Tuning a minibinder against a Campylobacterales COQ10 START domain protein

The starting design was an 80-residue, three-helix minibinder that laid its first and third helices against a greasy helical stretch of its target, a coenzyme Q-binding protein COQ10 START domain-containing protein from Campylobacterales. All structures and effects described here are a model's predictions, plausible but untested.

Target sequence: MKTFEKTTMIRCSVEELFDFHLDIENLKKITPSNIKVEILNEKFEAKEGEILKIRSSKFFVSTNWEVEIKKIQKPNILIDKALKSPFKFWEHTHTFAKKGNQCELKDIIKYELPFGFLNPILEFFFEKELLSIFSYRHKKTKELITNSLKIVTFEE

Starting binder: VHLPKDEMDQLVRDMRRSKVEFEAGKYNDPEILDALDRLIAKAEEVAANPDRTEEEDDRNFEELMELLYVFLMAIKKFEQ

Structure prediction before any mutation:
């Protein structure tokens, strides 16, 4: 069992950051361009017990995911757990906390690879991929949140 | 991406341990071992150069991923 963690400070309200993450279409906006994300659900409602079905593709490798929304504690916590994935175990926790005049965005991923004796080798590469993906996600989230606030608060 | 020397050294140790296990077991196959040797050699090269920029490590990581892919495909081919 491995744990990955990424934290970023964003000048926004906790509610704005939380609501951004409830909107499943924002997942596509914050995913690196070399990863294609397809939402397979005909309809999706962000509530506990709802199952998100997605196909994630990088280069020529596609993976299918079924992810249950395990917990919604508005505006501070979102937890997702994989029911089907390329992983033996995958649980993703978002936390959103007010820290002074900023909001702390934290992503925590607990995972286990299914490859036995190759796991240590593959974990090295996968942790670097996670860092790359989530660094992009946090940067893009910060950009999209900040630009949205400017548009709402100023007439141009 | 950042590829610290201590993490690269650990990766090399893990790969060398795996190589010993392959040589002792069913994966004692020249194509698999050659692919693993190439991956080890690149990881050692990266670890030996401590003054790498982020751009250099982005390229190094892509090269490591390509070599990893060749290694995994050699295993897949052997298992067929």
């Amino acid at each position: 069992m491995k744990t990955f963690e990424k934290t970023t400070m964003i000048r926004c309200s906790v509610e704005e950051l939380f609501d951004f993450h409830l909107d499943i279409e924002n997942l596509k906006k914050i995913t690196p361009s070399n990863i294609k994300v397809e939402i397979l659900n005909e309809k999706f409602e962000a509530k506990e017990g709802e199952i998100l079905k997605i196909r994630s593709s990088k280069f020529f490798v596609s993976t299918n995911w079924e992810v249950e929304i395990k917990k919604i504690q508005k505006p501070n916590i979102l937890i997702d757990k994989a029911l089907k994935s390329p992983f033996k175990f995958w649980e993703h926790t978002h936390t959103f906390a007010k820290k002074g005049n900023q909001c702390e965005l934290k992503d925590i991923i607990k995972y286990e690879l299914p490859f036995g004796f190759l796991n240590p080798i593959l974990e090295f590469f996968f942790e670097k991929e996670l860092l790359s993906i989530f660094s992009y996600r946090h940067k893009k989230t910060k950009e999209l949140i900040t630009n949205s606030l400017k548009i709402v608060t100023f007439e141009e | 991406v950042h590829l610290p020397k201590d993490e690269m050294d650990q990766l090399v140790r893990d790969m060398r341990r795996s190589k010993v296990e392959f040589e002792a077991g069913k994966y004692n196959d020249p194509e698999i071992l050659d692919a693993l040797d190439r991956l080890i050699a690149k990881a050692e090269e990266v670890a030996a150069n401590p003054d790498r920029t982020e751009e250099e490590d982005d390229r190094n990581f892509e090269e490591l991923m390509e070599l990893l892919y060749v290694f995994l495909m050699a295993i897949k081919k052997f298992e067929q």

The binder's Leu11, Phe61, Leu64, Met65 and Leu68 gathered around target Phe125, while its Glu7 and N-terminus held target Lys128. Every swap below was made in the binder, on the running best.

The first variant changed leucine 64, which rested on target Phe125, to arginine. The model suggested that this left affinity far lower than before. No reliable bound arrangement emerged, probably because burying a charge against an aromatic ring cost too much.

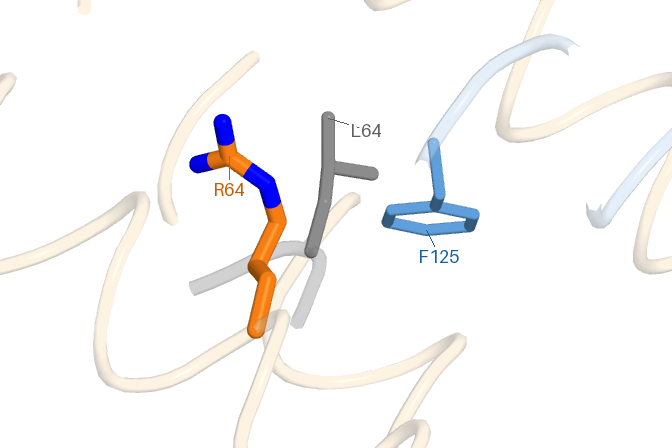
Leucine 64 to arginine beside target Phe125, with the old side chain gray, the new one orange and the target blue. Each close-up shows one of several predicted models, with close polar atoms joined by dashes; some don't hold up in repeat predictions, and the text doesn't count them.

Next came lysine 26 to proline, in a loop, and valine 70 to threonine, in helix 3. Neither old residue had a steady target contact. The pair left the design a stronger predicted binder, and it became the running best. Neither new residue made steady contact, but binder Glu62 gained a hydrogen bond to target Asn34, and binder Met65 and Glu66 reached target Phe59. The benefit was presumably indirect, and neither swap could be credited alone.

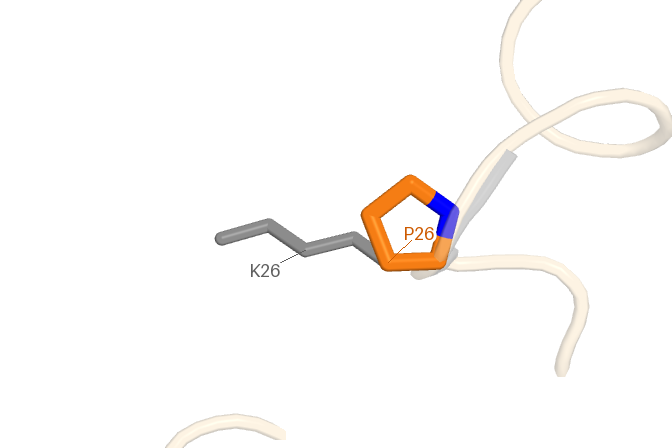
Lysine 26 to proline, with the old binder overlaid on the new pose.

Let's talk about methionine 8 to arginine with leucine 72 to methionine, where the originals touched target Phe124 and Leu122, respectively. The pair badly hurt predicted binding. The model could not place the binder with confidence. A charge against Phe124 was a reasonable suspect, though the swaps were not separated.

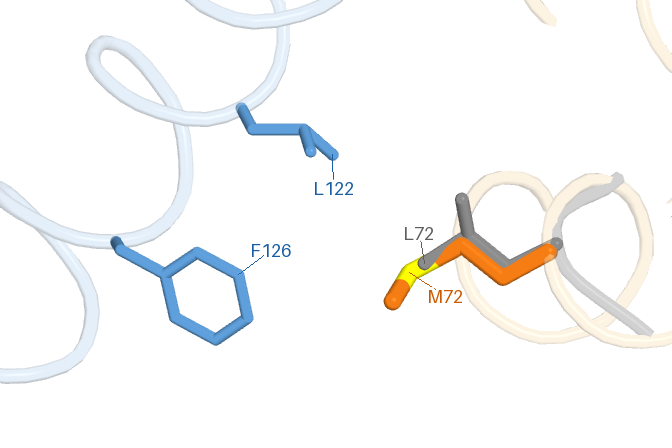
Leucine 72 to methionine near target Leu122 and Phe126, with the variant overlaid on the earlier pose.

Another variant combined leucine 11 to isoleucine with glutamate 66 to glycine. The leucine lay against target Ile121, Phe124 and Phe125, and the glutamate against Phe59. With both introduced, modelled affinity held about steady, and neither was kept. Isoleucine preserved the same partners, while glycine only grazed Phe59. Binder Tyr27 picked up target Phe117, and binder Tyr69 traded target Val61 for Phe126, so gains and losses may have cancelled.

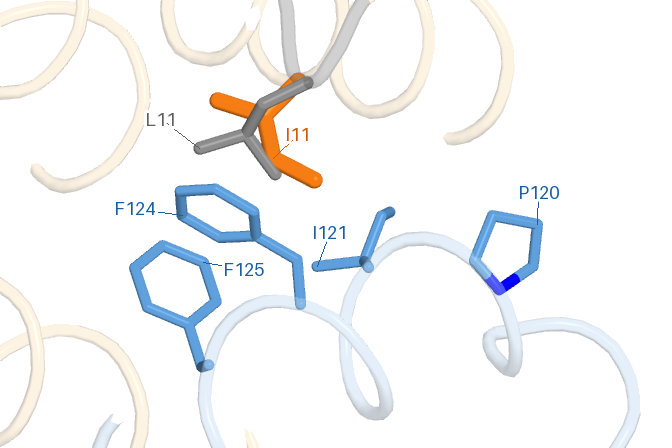
Leucine 11 to isoleucine among target Pro120, Ile121, Phe124 and Phe125.

Glutamate 21 to leucine replaced a helix 1 residue that just brushed target Phe117: predicted binding deteriorated versus the running best. Both the leucine and binder Ser18 now settled against Phe117, so the contacts did not explain the decline.

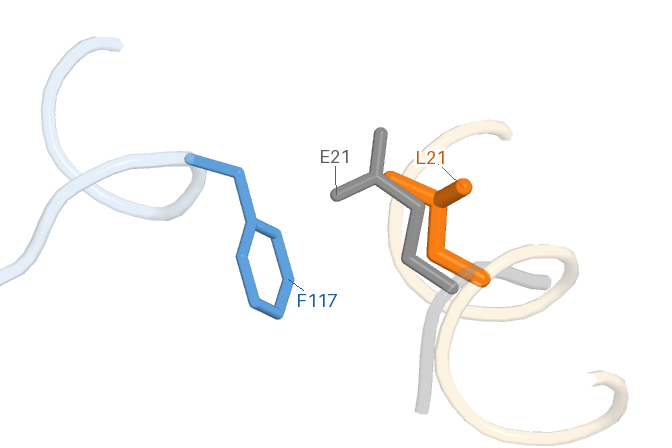
Glutamate 21 to leucine beside target Phe117.

Glutamate 21 to leucine was also paired with phenylalanine 22 to histidine, whose original ring touched target Phe117 and Leu118. When both entered the running best, computed binding declined. Leucine again met Phe117, but histidine kept only Phe117, and helix 3 lost contacts with target Asn34, Val61 and Glu129. Since the leucine was unfavorable alone, the histidine's share was unclear.

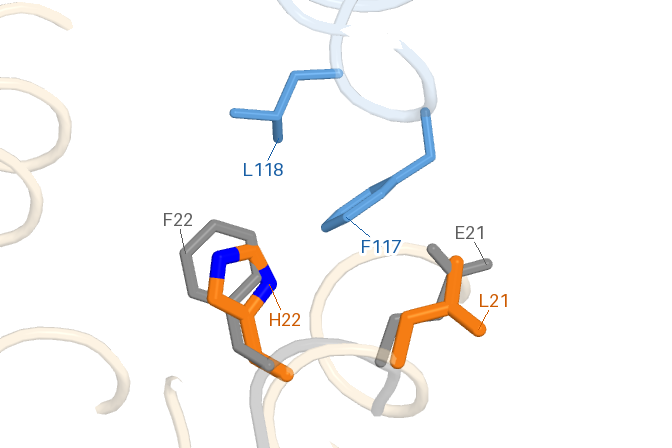
Phenylalanine 22 to histidine and glutamate 21 to leucine near target Phe117 and Leu118.

Leucine 64 to methionine revisited the helix 3 contact with target Phe125. The model suggested higher affinity than before, and the swap was carried forward. Methionine touched the same ring, and its flexible, unbranched chain may have fitted more comfortably while keeping the site nonpolar, unlike arginine.

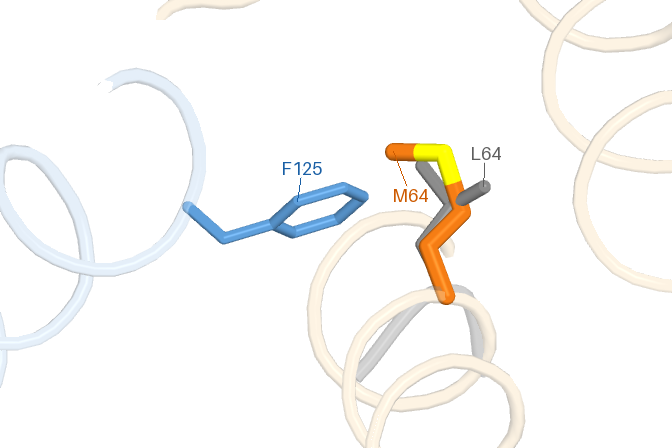
Leucine 64 to methionine beside target Phe125.

Glutamate 7 to tyrosine changed the helix 1 residue that formed a salt bridge with target Lys128. It left the design a much weaker predicted binder. Tyrosine only skimmed target Phe124, and binder Glu62 lost its hydrogen bond to target Asn34. A glancing aromatic contact apparently could not replace the charge pair.

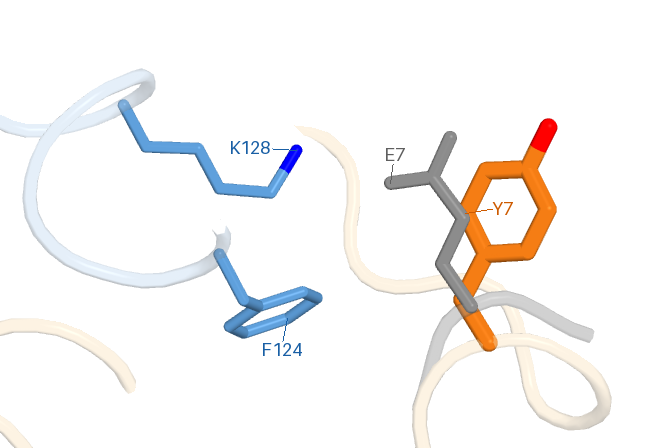
Glutamate 7 to tyrosine near target Phe124 and Lys128.

Now consider aspartate 14 to histidine with serine 18 to glutamine, both in helix 1. The aspartate sat on target Pro120, and the serine scarcely reached Phe117, Leu118 and Ile121. The pair helped predicted binding and joined the running best. Histidine stayed on Pro120, while glutamine lay against Leu118 and Ile121. Binder Tyr27, Leu68 and Leu72 gained target Phe117, Phe126 and Phe115, respectively, though binder Phe22 let go of Leu118. Glutamine's reach plausibly filled a gap, but either swap could have contributed.

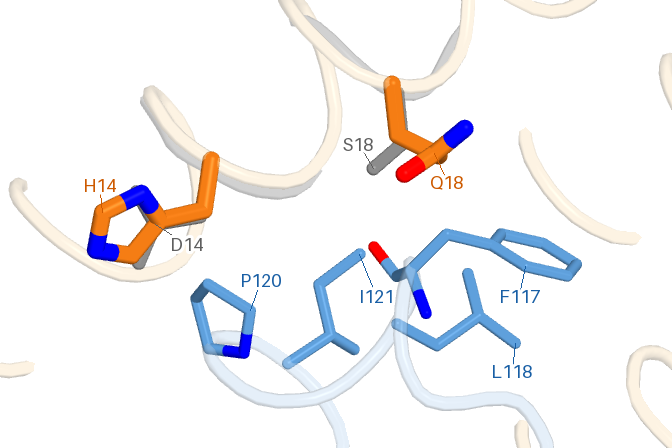
Serine 18 to glutamine and aspartate 14 to histidine with target Phe117, Leu118, Pro120 and Ile121.

Methionine 8 to phenylalanine came with leucine 68 to glycine. The methionine touched target Phe124, and the leucine spanned Leu122, Phe125 and Phe126. With these introduced, modelled affinity fell sharply. No dependable pose remained. Glycine could have hollowed out the interface and loosened helix 3, and the new ring may have added crowding.

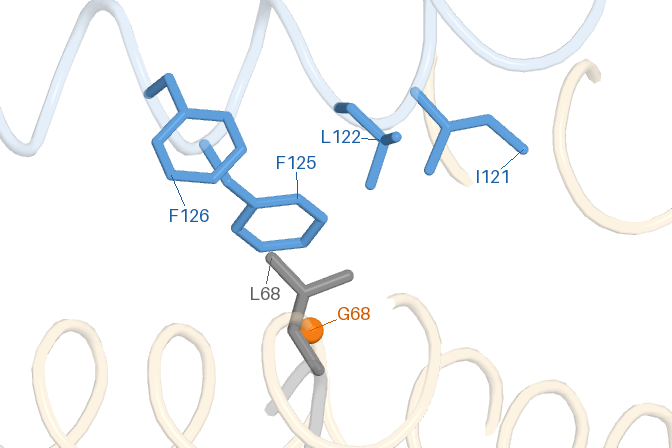
Leucine 68 to glycine among target Ile121, Leu122, Phe125 and Phe126.

Phenylalanine 22 to tryptophan was tried with glutamate 62 to arginine. The phenylalanine touched target Phe117, while the glutamate hydrogen-bonded to Asn34, paired with Lys58 and sat near the like-charged Glu129. Predicted binding deteriorated greatly versus the running best. Tryptophan reached target Phe117 and Leu118, but arginine merely leaned on Phe59. Losing the polar partners may have outweighed any relief from repulsion.

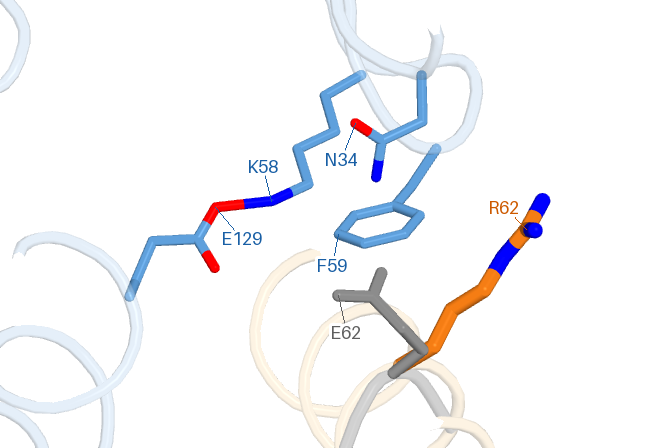
Glutamate 62 to arginine near target Asn34, Lys58, Phe59 and Glu129.

Leucine 3 to isoleucine accompanied leucine 11 to phenylalanine. The former leucine, in the N-terminal loop, touched target Phe124 and Lys128, and the latter Ile121, Phe124 and Phe125. When both were introduced, computed binding declined steeply. Each position kept its partners, but binder His2 lost its backbone hydrogen bond to target Lys128, and binder Met8 and Leu68 came off target Phe124 and Phe126. Perhaps the bulkier ring pushed its neighbors away.

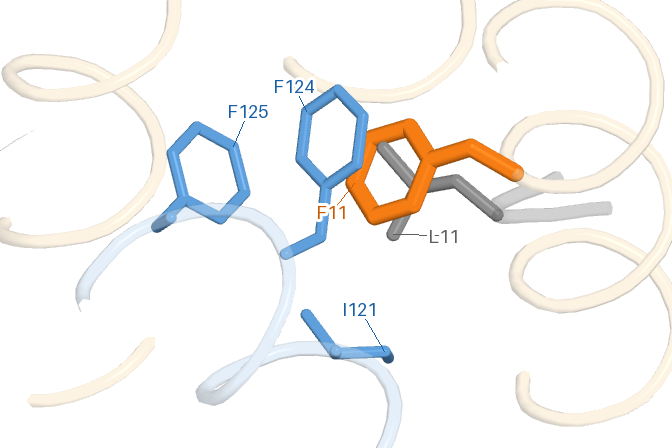
Leucine 11 to phenylalanine among target Ile121, Phe124 and Phe125.

Leucine 39 to tryptophan altered a helix 2 residue that reached target Phe125. The model put affinity far lower than before. Tryptophan added target Ile121, and helix 1 made some new contacts, but binder Glu7 lost its salt bridge and binder Gln18 left target Leu118 and Ile121. The large ring probably displaced helix 1.

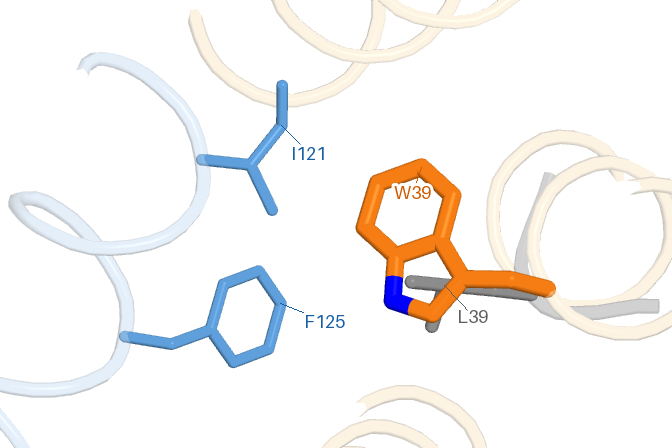
Leucine 39 to tryptophan beside target Ile121 and Phe125.

Methionine 8 to serine and phenylalanine 22 to tryptophan changed residues resting on target Phe124 and Phe117, respectively. They left the design a weaker predicted binder. Tryptophan again covered Phe117 and Leu118, while serine made no lasting contact. The extra ring surface seemingly did not make up for uncovering Phe124, though tryptophan was never tested alone.

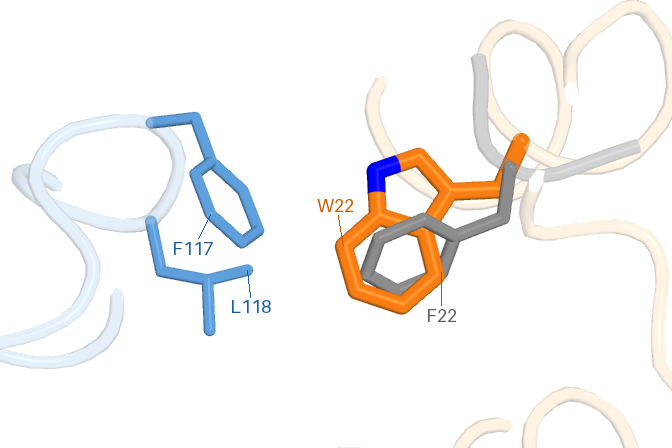
Phenylalanine 22 to tryptophan near target Phe117 and Leu118.

Take glutamate 7 to tryptophan with leucine 72 to tyrosine. The glutamate paired with target Lys128, and the leucine touched Phe115 and Leu122. This combination severely hurt predicted binding. Tryptophan lay on target Phe124 and Lys128 without a salt bridge, and tyrosine kept only Phe115. Binder Ile75 gained target Leu118, but binder Met8, Leu11 and Met65 all lost contacts. The missing charge pair was again a likely contributor.

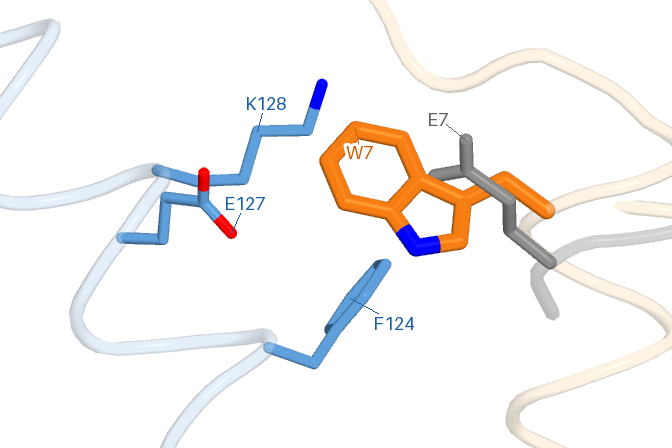
Glutamate 7 to tryptophan near target Phe124, Glu127 and Lys128.

Leucine 39 to phenylalanine put a different ring at the helix 2 contact with target Phe125. With it introduced, modelled affinity fell a long way. Phe125 stayed in contact, and binder His14 and Met65 gained target Ile121 and Phe126, but binder His2, Leu3 and Glu7 lost their holds on target Lys128. As with tryptophan, bulk here seemed to disturb the grip on that lysine.

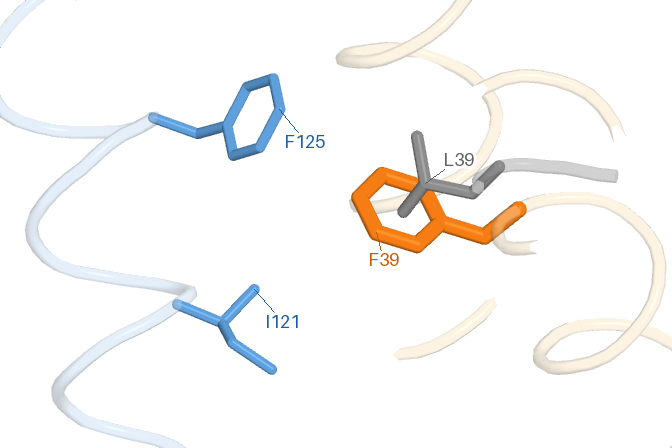
Leucine 39 to phenylalanine near target Ile121 and Phe125.

The best design overall carried lysine 26 to proline, valine 70 to threonine, leucine 64 to methionine, aspartate 14 to histidine and serine 18 to glutamine. It was predicted to bind far better than the start, with a confidently modelled interface.

Final binder: VHLPKDEMDQLVRHMRRQKVEFEAGPYNDPEILDALDRLIAKAEEVAANPDRTEEEDDRNFEEMMELLYTFLMAIKKFEQ

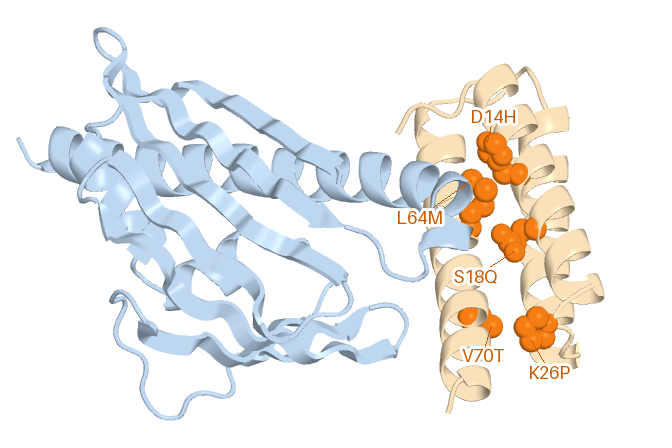
The final complex, with the target pale blue, the binder pale orange and the changed side chains as orange spheres.

For this target, the predictions favored a nonpolar cradle around its Phe125, built from binder Leu11, Leu39, Phe61, Met64, Met65 and Leu68, with methionine preferred to leucine at 64. Binder Met8, Phe22 and Leu72 extended that surface over target Phe124, Phe117 and Leu122. At the edges, the favored design kept acidic partners for the target's lysines, Glu7 for Lys128 and Glu62 for Lys58. Binder His14 with Gln18, and Pro26 with Thr70, were supported only as pairs.

The clearest things to avoid in the binder were arginine at 64, aromatic bulk at 39, leucine at 21 and trading Glu7 for a ring. Paired swaps also cast doubt on replacing Met8, Glu62 or Leu68, or enlarging Leu11. Extra hydrophobic contact did not improve predicted binding when it came at the cost of the hold on target Lys128.